# Reshaping an antibody against a DUF2479 domain-containing protein

The surface this antibody covers is a mostly helical patch on a DUF2479 domain-containing protein from Bacillaceae. A short, glutamate-rich helix leads through a loop into a longer helix with exposed hydrophobic side chains, and a strand lies at the edge.

Target sequence: MLEIQIQSTNVRYQDNEVSSINVQFQARDPEGTINLNGYIPLKAEEYAGNESLSSLTVLVRTKLIERLQIQPTSTVEA

Starting antibody Fv: VH: QVQLVQSGAEVKKPGSSVKVSCKASGYNFTYDYINWVRQAPGQGLEWMGRVIPYDGDTDYAEKFKKRVTITADKSTSTAYMELSSLRSEDTAVYYCARQKISSPALVYWGQGTLVTVSS VL: EIVLTQSPDFQSVTPKEKVTITCSANSAVQFIYWYQQKPDQSPKLWVHGNKNLESGVPSRFSGSGSGTDFTLTINSLEAEDAATYYCHHTGFRTGTFGGGTKVEIK

Here is the predicted structure of the unmutated complex.
């Protein structure tokens, strides 16, 4: 399992409300052969109530898994 | 299909403790909060706390902080709420509810567990 | 420590008439969630993120508000809408429900 470390959060406000959040992270395997860095954008509602390191780690893990999964090819009808 | 199945009703004496279980199925238990909410007869909903099974991190309402312990067992996909030093005013239905990590909403609720505290 | 105050505590309303339920926070909150609860049932999520109806919620319901004042409206009350409605907020390390508003058919 990749170990995820939250590095920072960049919260942007509009009209005194949260408008967007970027969560900087590092992910490494225990053996040290994989090292990933980046950020995950969150919507304001995804961030609300999930501001702890525990919940942010889970959010980042979940979104990384989604991005690594093979996505079905969609057929778009004009 | 998401299900939260709670343990059965209990009758307790003042001063004792109760531990209610909430067995989850149909989703990945590790990554979502389980919240505990109680409702005394004829009264409103009262949030008690939550746990995220991922690392066992908890948050407690200040009112219950000294008497409640919320835990999760990932191996059985079961959350627990233990309330100690019971009083008659703790008589209530106790609900568990799943909060998906992507939202603060409590979308899926258990059936509730009636705990009656009487002398 | 957010406190949500709902008003009124109780309404008895003639069918087809408008129901208005308010939820006031003691300081500004960004997101409020509404729940419907019928007797002897678990609560159901009804409105999320202030105004977004959950799947299956009739369009006669609407949510509105921002800051400290939020409203749930039923524009034409039906018999099946008789229930207790709760507003809810989740913040850092806390969660809070309003006291509830019981709606009955007159």
């Amino acid at each position: 399992m990749l170990e995820i470390q939250i590095q920072s959060t960049n919260v942007r406000y509009q009209d005194n409300e949260v408008s967007s959040i970027n969560v900087q992270f590092q992910a490494r395997d225990p053996e040290g052969t994989i090292n990933l860095n980046g950020y995950i954008p969150l919507k304001a509602e995804e961030y609300a109530g999930n501001e702890s390191l525990s919940s942010l780690t889970v959010l980042v893990r979940t979104k990384l898994i989604e991005r690594l999964q093979i996505q079905p090819t969609s057929t778009v009808e004009a | 299909q998401v299900q939260l199945v709670q343990s059965g009703a209990e009758v307790k004496k003042p001063g004792s403790s109760v531990k209610v279980s909430c067995k989850a199925s149909g989703y990945n238990f590790t990554y979502d909060y389980i919240n505990w909410v109680r409702q005394a007869p004829g009264q409103g909903l009262e949030w008690m706390g939550r746990v995220i099974p991922y690392d066992g991190d908890t948050d407690y309402a200040e009112k219950f902080k000294k008497r409640v312990t919320i835990t999760a067992d990932k191996s059985t996909s079961t959350a627990y709420m233990e309330l100690s030093s019971l009083r008659s005013e703790d008589t209530a239905v106790y609900y568990c509810a799943r909060q998906k990590i992507s939202s603060p909403a409590l979308v899926y609720w258990g059936q509730g567990t009636l705990v009656t505290v009487s002398s | 420590e957010i406190v949500l105050t709902q008003s009124p505590d109780f309404q008895s309303v003639t069918p087809k008439e408008k129901v208005t339920i308010t939820c006031s926070a003691n300081s500004a909150v960004q997101f409020i969630y509404w729940y419907q609860q019928k007797p002897d049932q678990s609560p159901k999520l009804w409105v999320h993120g202030n105004k977004n109806l959950e799947s299956g919620v009739p369009s006669r319901f609407s949510g509105s508000g921002s800051g400290t004042d939020f409203t749930l409206t039923i524009n034409s009350l039906e018999a099946e809408d008789a229930a207790t409605y709760y507003c809810h907020h989740t913040g850092f390390r806390t969660g809070t429900f309003g006291g509830g508003t019981k709606v009955e058919i007159k």

Every structure and binding outcome here is a prediction, with no affinity measurements behind it. Numbering runs sequentially along each chain. Antibody residues are labelled VH or VL, and unlabelled residues are the target's. Each step mutates the best design so far, the parent sequence.

## Step 1: VH Tyr54→Asp, VL Phe31→Tyr

VH Tyr54, in CDR-H2, rests on Thr57 and Val58 and hydrogen-bonds to Arg61. VL Phe31, in CDR-L1, covers Ala44, Glu45 and Ala48. Relative to the parent sequence, the variant is predicted to bind far worse.

VL Tyr31 keeps its contacts, but VH Asp54 reaches only Val58. Trading a broad ring for a small charged group beside valine is the likelier cost.

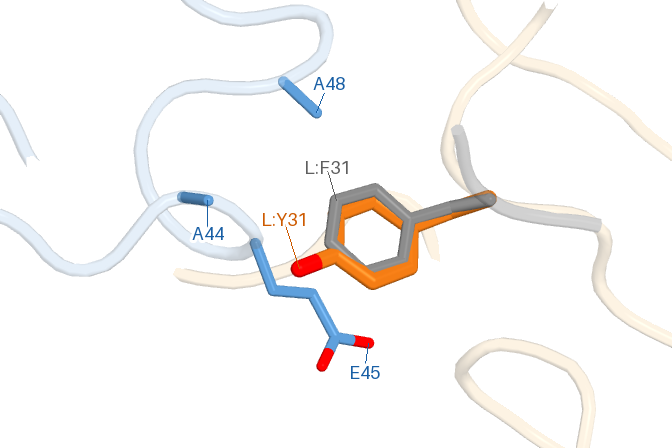
VL Phe31→Tyr beside Ala44, Glu45 and Ala48, with the old side chain gray, the new one orange and target residues blue. Throughout, dashed lines are the polar contacts of just the one model drawn; the text follows the consensus of the predictions, so the two can differ.

## Step 2: VH Gln99→Ser, VL Gly49→Tyr, VL Phe92→Asn

VH Gln99 grazes Gly49 and Asn50, VL Gly49 grazes Glu45, and VL Phe92 lies against Glu51. With these mutations in place, the binder is predicted to underperform the parent sequence.

VH Ser99 loses touch, and VL Asn92 makes a backbone hydrogen bond to Glu51. VL Tyr49 settles on Glu45 while VL Tyr33 loses its hydrogen bond and packing there, suggesting that the new ring crowds out a useful partner.

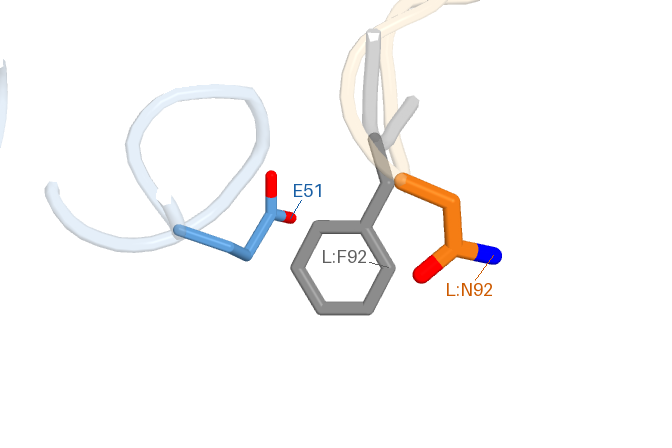
VL Phe92→Asn beside Glu51.

## Step 3: VH Tyr31→Val, VH Ile52→Phe, VH Ser103→Arg

VH Tyr31 spans Val58 and Arg61, VH Ile52 touches Val58, and VH Ser103 brushes Glu45 and Asn50. Once all three are replaced, the modelled interaction is undermined.

VH Phe52 spreads across Ser54, Ser55 and Val58, and VH Arg103 meets Glu45. However, VH Val31 misses Arg61, and VH Tyr54 loses its hydrogen bond to it. Those losses may outweigh the gains.

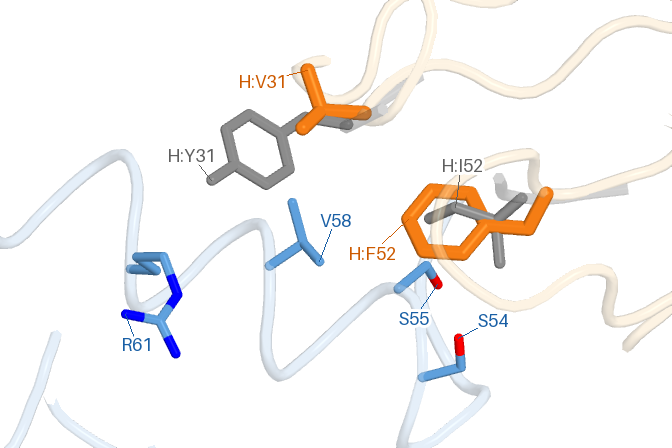
VH Ile52→Phe and VH Tyr31→Val near Ser54, Ser55, Val58 and Arg61.

## Step 4: VH Asn28→Thr, VH Tyr54→Phe, VH Tyr108→Lys

Of these, only VH Tyr54 steadily contacts the target, at Thr57, Val58 and Arg61. From what the model says, the trio likely enhances binding, and the variant becomes the parent sequence.

VH Phe54 nestles against Met1, Val58 and Arg61, while VH Tyr31 gains Ile65. The ring apparently matters more than its hydroxyl, though the other two mutations may contribute without making contact.

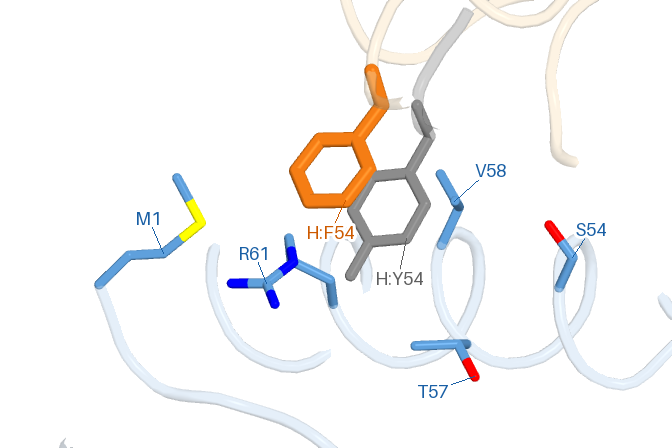
VH Tyr54→Phe among Met1, Ser54, Thr57, Val58 and Arg61.

## Step 5: VH Tyr31→Trp, VH Pro104→Glu, VL Phe92→Leu

VH Tyr31 now lies along Arg61, Thr62 and Ile65. VH Pro104, in CDR-H3, touches Ala48, and VL Phe92 covers Glu51 and Ser52. Following these mutations, the antibody is expected to bind far more weakly.

No reliable complex emerges, so contacts cannot explain the drop. Adding a glutamate near the acidic helix is one suspect.

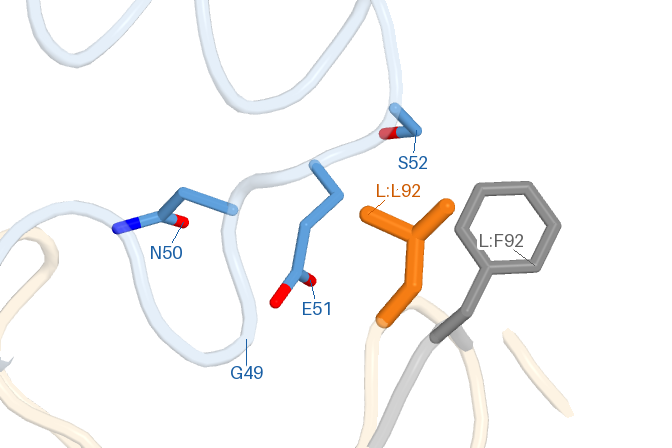
VL Phe92→Leu, overlaid on the parent's pose, near Gly49, Asn50, Glu51 and Ser52.

## Step 6: VL Thr90→Arg, VL Gly95→Ser

In CDR-L3, VL Thr90 skims Gly49 and VL Gly95 has no stable contact. The pair does essentially nothing to predicted binding, so the parent sequence stays.

Neither new side chain engages further, and a new hydrogen bond from VH Ser103 to Glu45 brings no evident benefit.

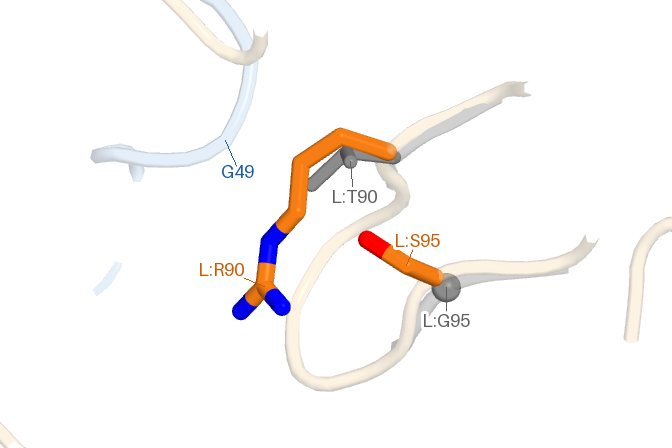
VL Thr90→Arg and VL Gly95→Ser, shown with the target's Gly49.

## Step 7: VH Leu106→Lys, VL Gly95→Ser

Neither old residue holds onto the target. Compared with the parent sequence, this variant is predicted to bind better, and both mutations carry forward.

The new residues also lack steady contacts, but VH Tyr33 gains a hydrogen bond to Gly49's backbone, VH Ile52 meets Ser55, and VH Asp57 meets Ser54. The benefit may be indirect, or reflect added positive charge against an acidic target.

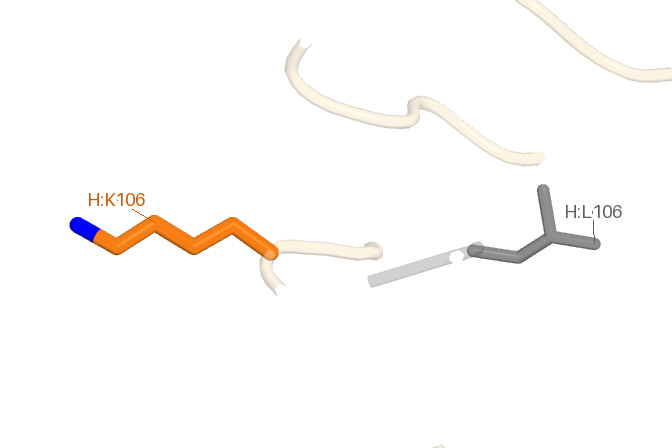
VH Leu106→Lys, with the earlier binder overlaid on the new pose and no target residue close enough to draw.

## Step 8: VH Lys100→Ser, VL Thr90→Arg

VH Lys100 has no lasting contact, and VL Thr90 sits at the edge of Gly49. With both changed, the binder is predicted to outperform the parent sequence, and replaces it.

VH Ser100 stays clear, and VL Arg90 only brushes Ala48 and Gly49. VH Pro104 gains Glu45, while VH Arg50 loses its hydrogen bond to Gly49. These shifts offer no clear explanation.

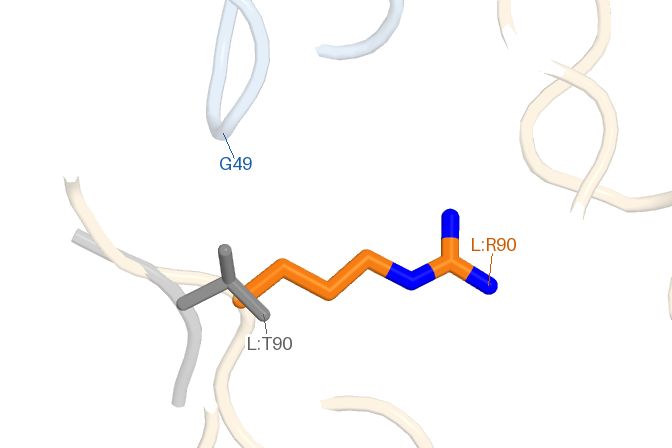
VL Thr90→Arg beside the target's Gly49.

## Step 9: VH Phe54→Ile, VH Asp55→Ser, VH Ser102→Pro

VH Phe54 covers Met1, Val58 and Arg61, VH Asp55 hydrogen-bonds to Ser54, and VH Ser102 hovers near Thr62 and its neighbors. Once these mutations are made, the computed interaction weakens.

VH Pro102 rests on Thr62, but VH Ile54 and VH Ser55 scarcely reach the helix. As in step 1, losing the ring is a plausible cause, here alongside a lost hydrogen bond.

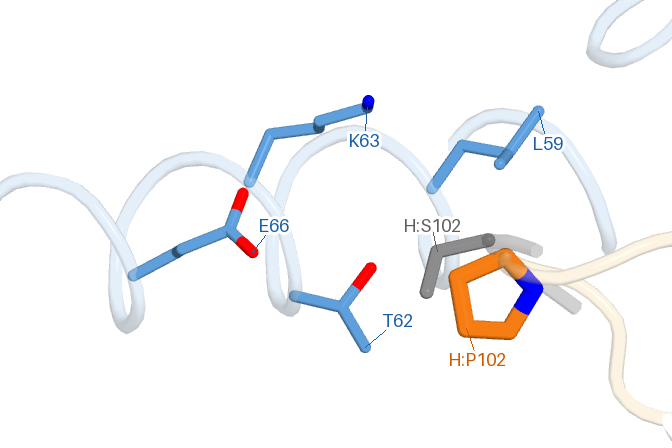
VH Ser102→Pro near Leu59, Thr62, Lys63 and Glu66.

## Step 10: VH Ile101→Thr, VL Gln30→Leu, VL Phe31→Lys

VH Ile101 sits against Ser55, Val58 and Leu59, its backbone hydrogen-bonded to Asn50. VL Gln30 touches Glu17 and hydrogen-bonds to Val18's backbone, while VL Phe31 covers the short helix. The model suggests that these mutations greatly diminish binding.

It finds no convincing pose. Making two hydrophobic contact residues polar while removing a hydrogen-bonding amide probably strips away too much.

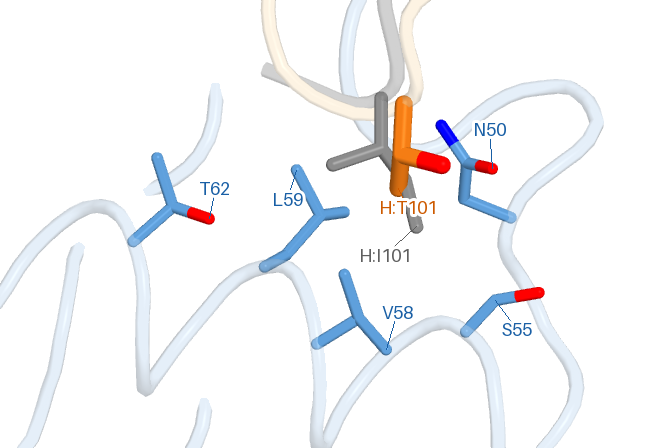
VH Ile101→Thr near Asn50, Ser55, Val58, Leu59 and Thr62.

## Step 11: VH Ile101→Leu, VL Tyr33→Pro, VL Arg93→Phe

VH Ile101 bridges the loop and long helix, VL Tyr33 packs against and hydrogen-bonds to Glu45, and VL Arg93 touches Ser52. After these mutations, predicted binding is far weaker.

VL Phe93 keeps Ser52, but VH Leu101 retains only Val58 and VL Pro33 loses Glu45. Isoleucine's shape may matter, although proline could also distort the light chain.

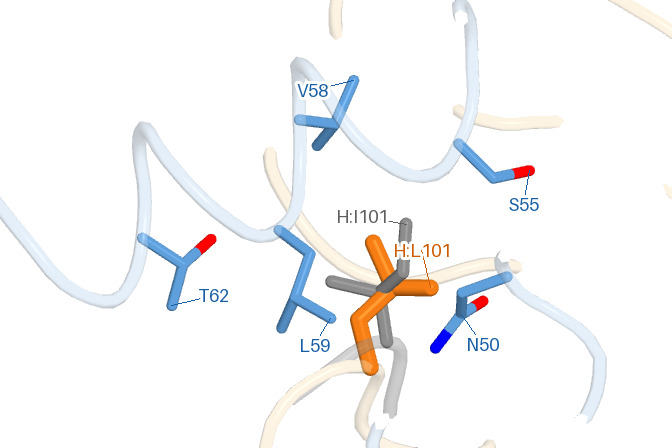
VH Ile101→Leu near Asn50, Ser55, Val58, Leu59 and Thr62.

## Step 12: VH Ile52→Asn, VH Ser102→Arg

VH Ile52 leans on Ser55 and Val58, and VH Ser102 makes only glancing contacts. The pair's expected effect is to reduce binding sharply.

VH Asn52 hydrogen-bonds to Ser54, and VH Arg102 forms a salt bridge with Glu66 but sits near the like-charged Lys63. VH Tyr31 loses Val58, Arg61 and Ile65. The polar gains seem a poor trade for that packing.

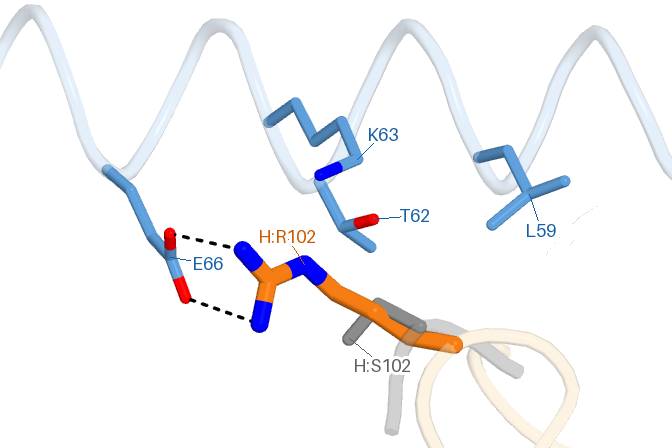
VH Ser102→Arg near Leu59, Thr62, Lys63 and Glu66.

## Step 13: VH Tyr31→Leu, VH Pro104→Asp, VL Tyr33→Ile

VH Tyr31 covers Val58, Arg61 and Ile65, VH Pro104 touches Glu45 and Glu46, and VL Tyr33 holds Glu45. Against the parent sequence, this variant is expected to bind worse.

VH Leu31 keeps only Val58, VL Ile33 lets go, and VH Asp104 brings negative charge close to Glu45. Repulsion and lost packing could both contribute.

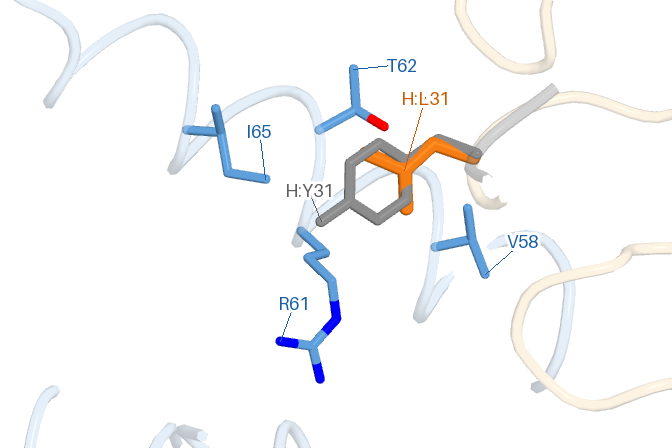
VH Tyr31→Leu near Val58, Arg61, Thr62 and Ile65.

## Step 14: VH Arg50→Leu, VL Phe31→Val

VH Arg50 now just grazes Gly49, while VL Phe31 covers Ala44, Glu45 and Ala48. With both replaced, the binder falls far short of the parent sequence in the predictions.

No dependable pose appears. Valine may be too small for the alanine patch, and losing arginine's charge could add to the cost.

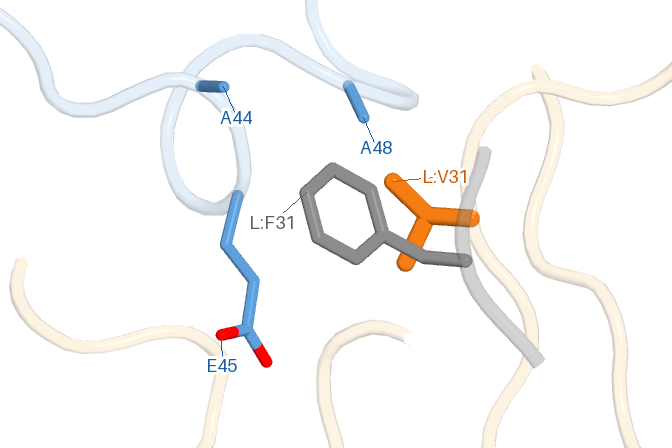
VL Phe31→Val beside Ala44, Glu45 and Ala48.

## Step 15: VL Tyr33→Asp, VL Asn52→Lys, VL Arg90→His

VL Tyr33 holds Glu45, VL Asn52 skims it, and VL Arg90 brushes Ala48 and Gly49. Once these are mutated, the modelled interaction is severely undermined.

VL Lys52 forms a salt bridge with Glu45 and VL His90 hydrogen-bonds to Gly49's backbone, but VL Asp33 makes no steady contact. The new bonds apparently cannot replace the tyrosine.

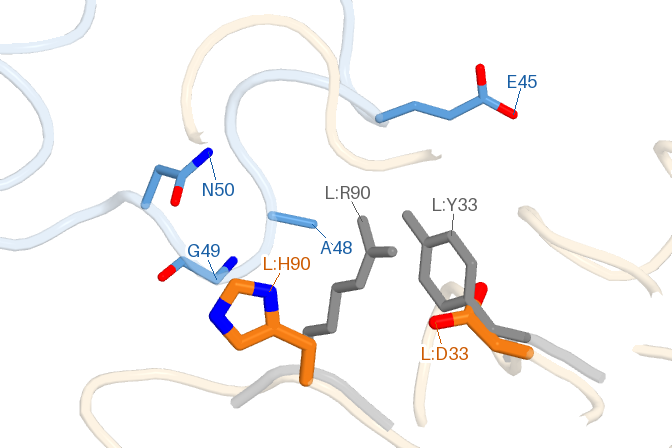
VL Arg90→His and VL Tyr33→Asp near Glu45, Ala48, Gly49 and Asn50.

## The final sequence

The best design comes from step 8 and is predicted to bind far better than the start. It carries VH Asn28→Thr, Tyr54→Phe, Lys100→Ser, Leu106→Lys and Tyr108→Lys, plus VL Thr90→Arg and Gly95→Ser.

Final Fv: VH: QVQLVQSGAEVKKPGSSVKVSCKASGYTFTYDYINWVRQAPGQGLEWMGRVIPFDGDTDYAEKFKKRVTITADKSTSTAYMELSSLRSEDTAVYYCARQSISSPAKVKWGQGTLVTVSS VL: EIVLTQSPDFQSVTPKEKVTITCSANSAVQFIYWYQQKPDQSPKLWVHGNKNLESGVPSRFSGSGSGTDFTLTINSLEAEDAATYYCHHRGFRTSTFGGGTKVEIK

Its confidently modelled complex also shows VH Arg98 and VH Lys106 forming salt bridges with Glu77, a contact the lysine lacked in step 7.

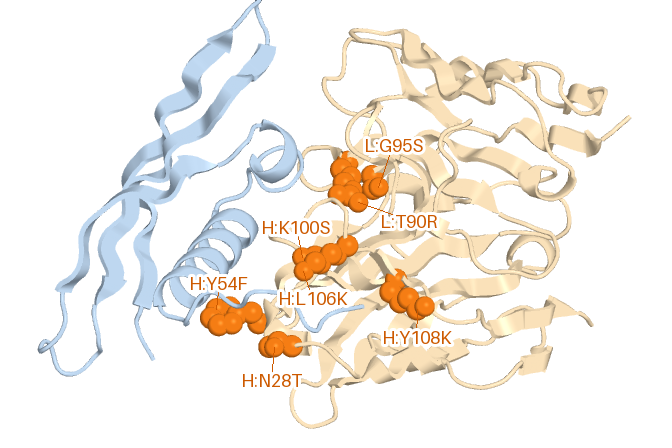
The final complex, with the target pale blue, the binder pale orange and side chains that differ from the start as orange spheres.

## What this target wants

Mutations always came in groups, so each preference is an inference. Along the long helix, the predictions favor hydrophobic packing around Val58: aromatic rings at VH 31 and 54, and isoleucines at VH 52 and 101. VH Asp55 and VH Tyr33 add hydrogen bonds to the nearby serines and loop.

On the short helix, the predictions favor VL Phe31 over the alanines and VL Tyr33 on Glu45. VL Phe92 covers the loop, and positive charge may help near Glu77.

They disfavor acidic residues at VH 104 or VL 33, shrinking the interface rings, and sacrificing established packing for a new hydrogen bond or salt bridge.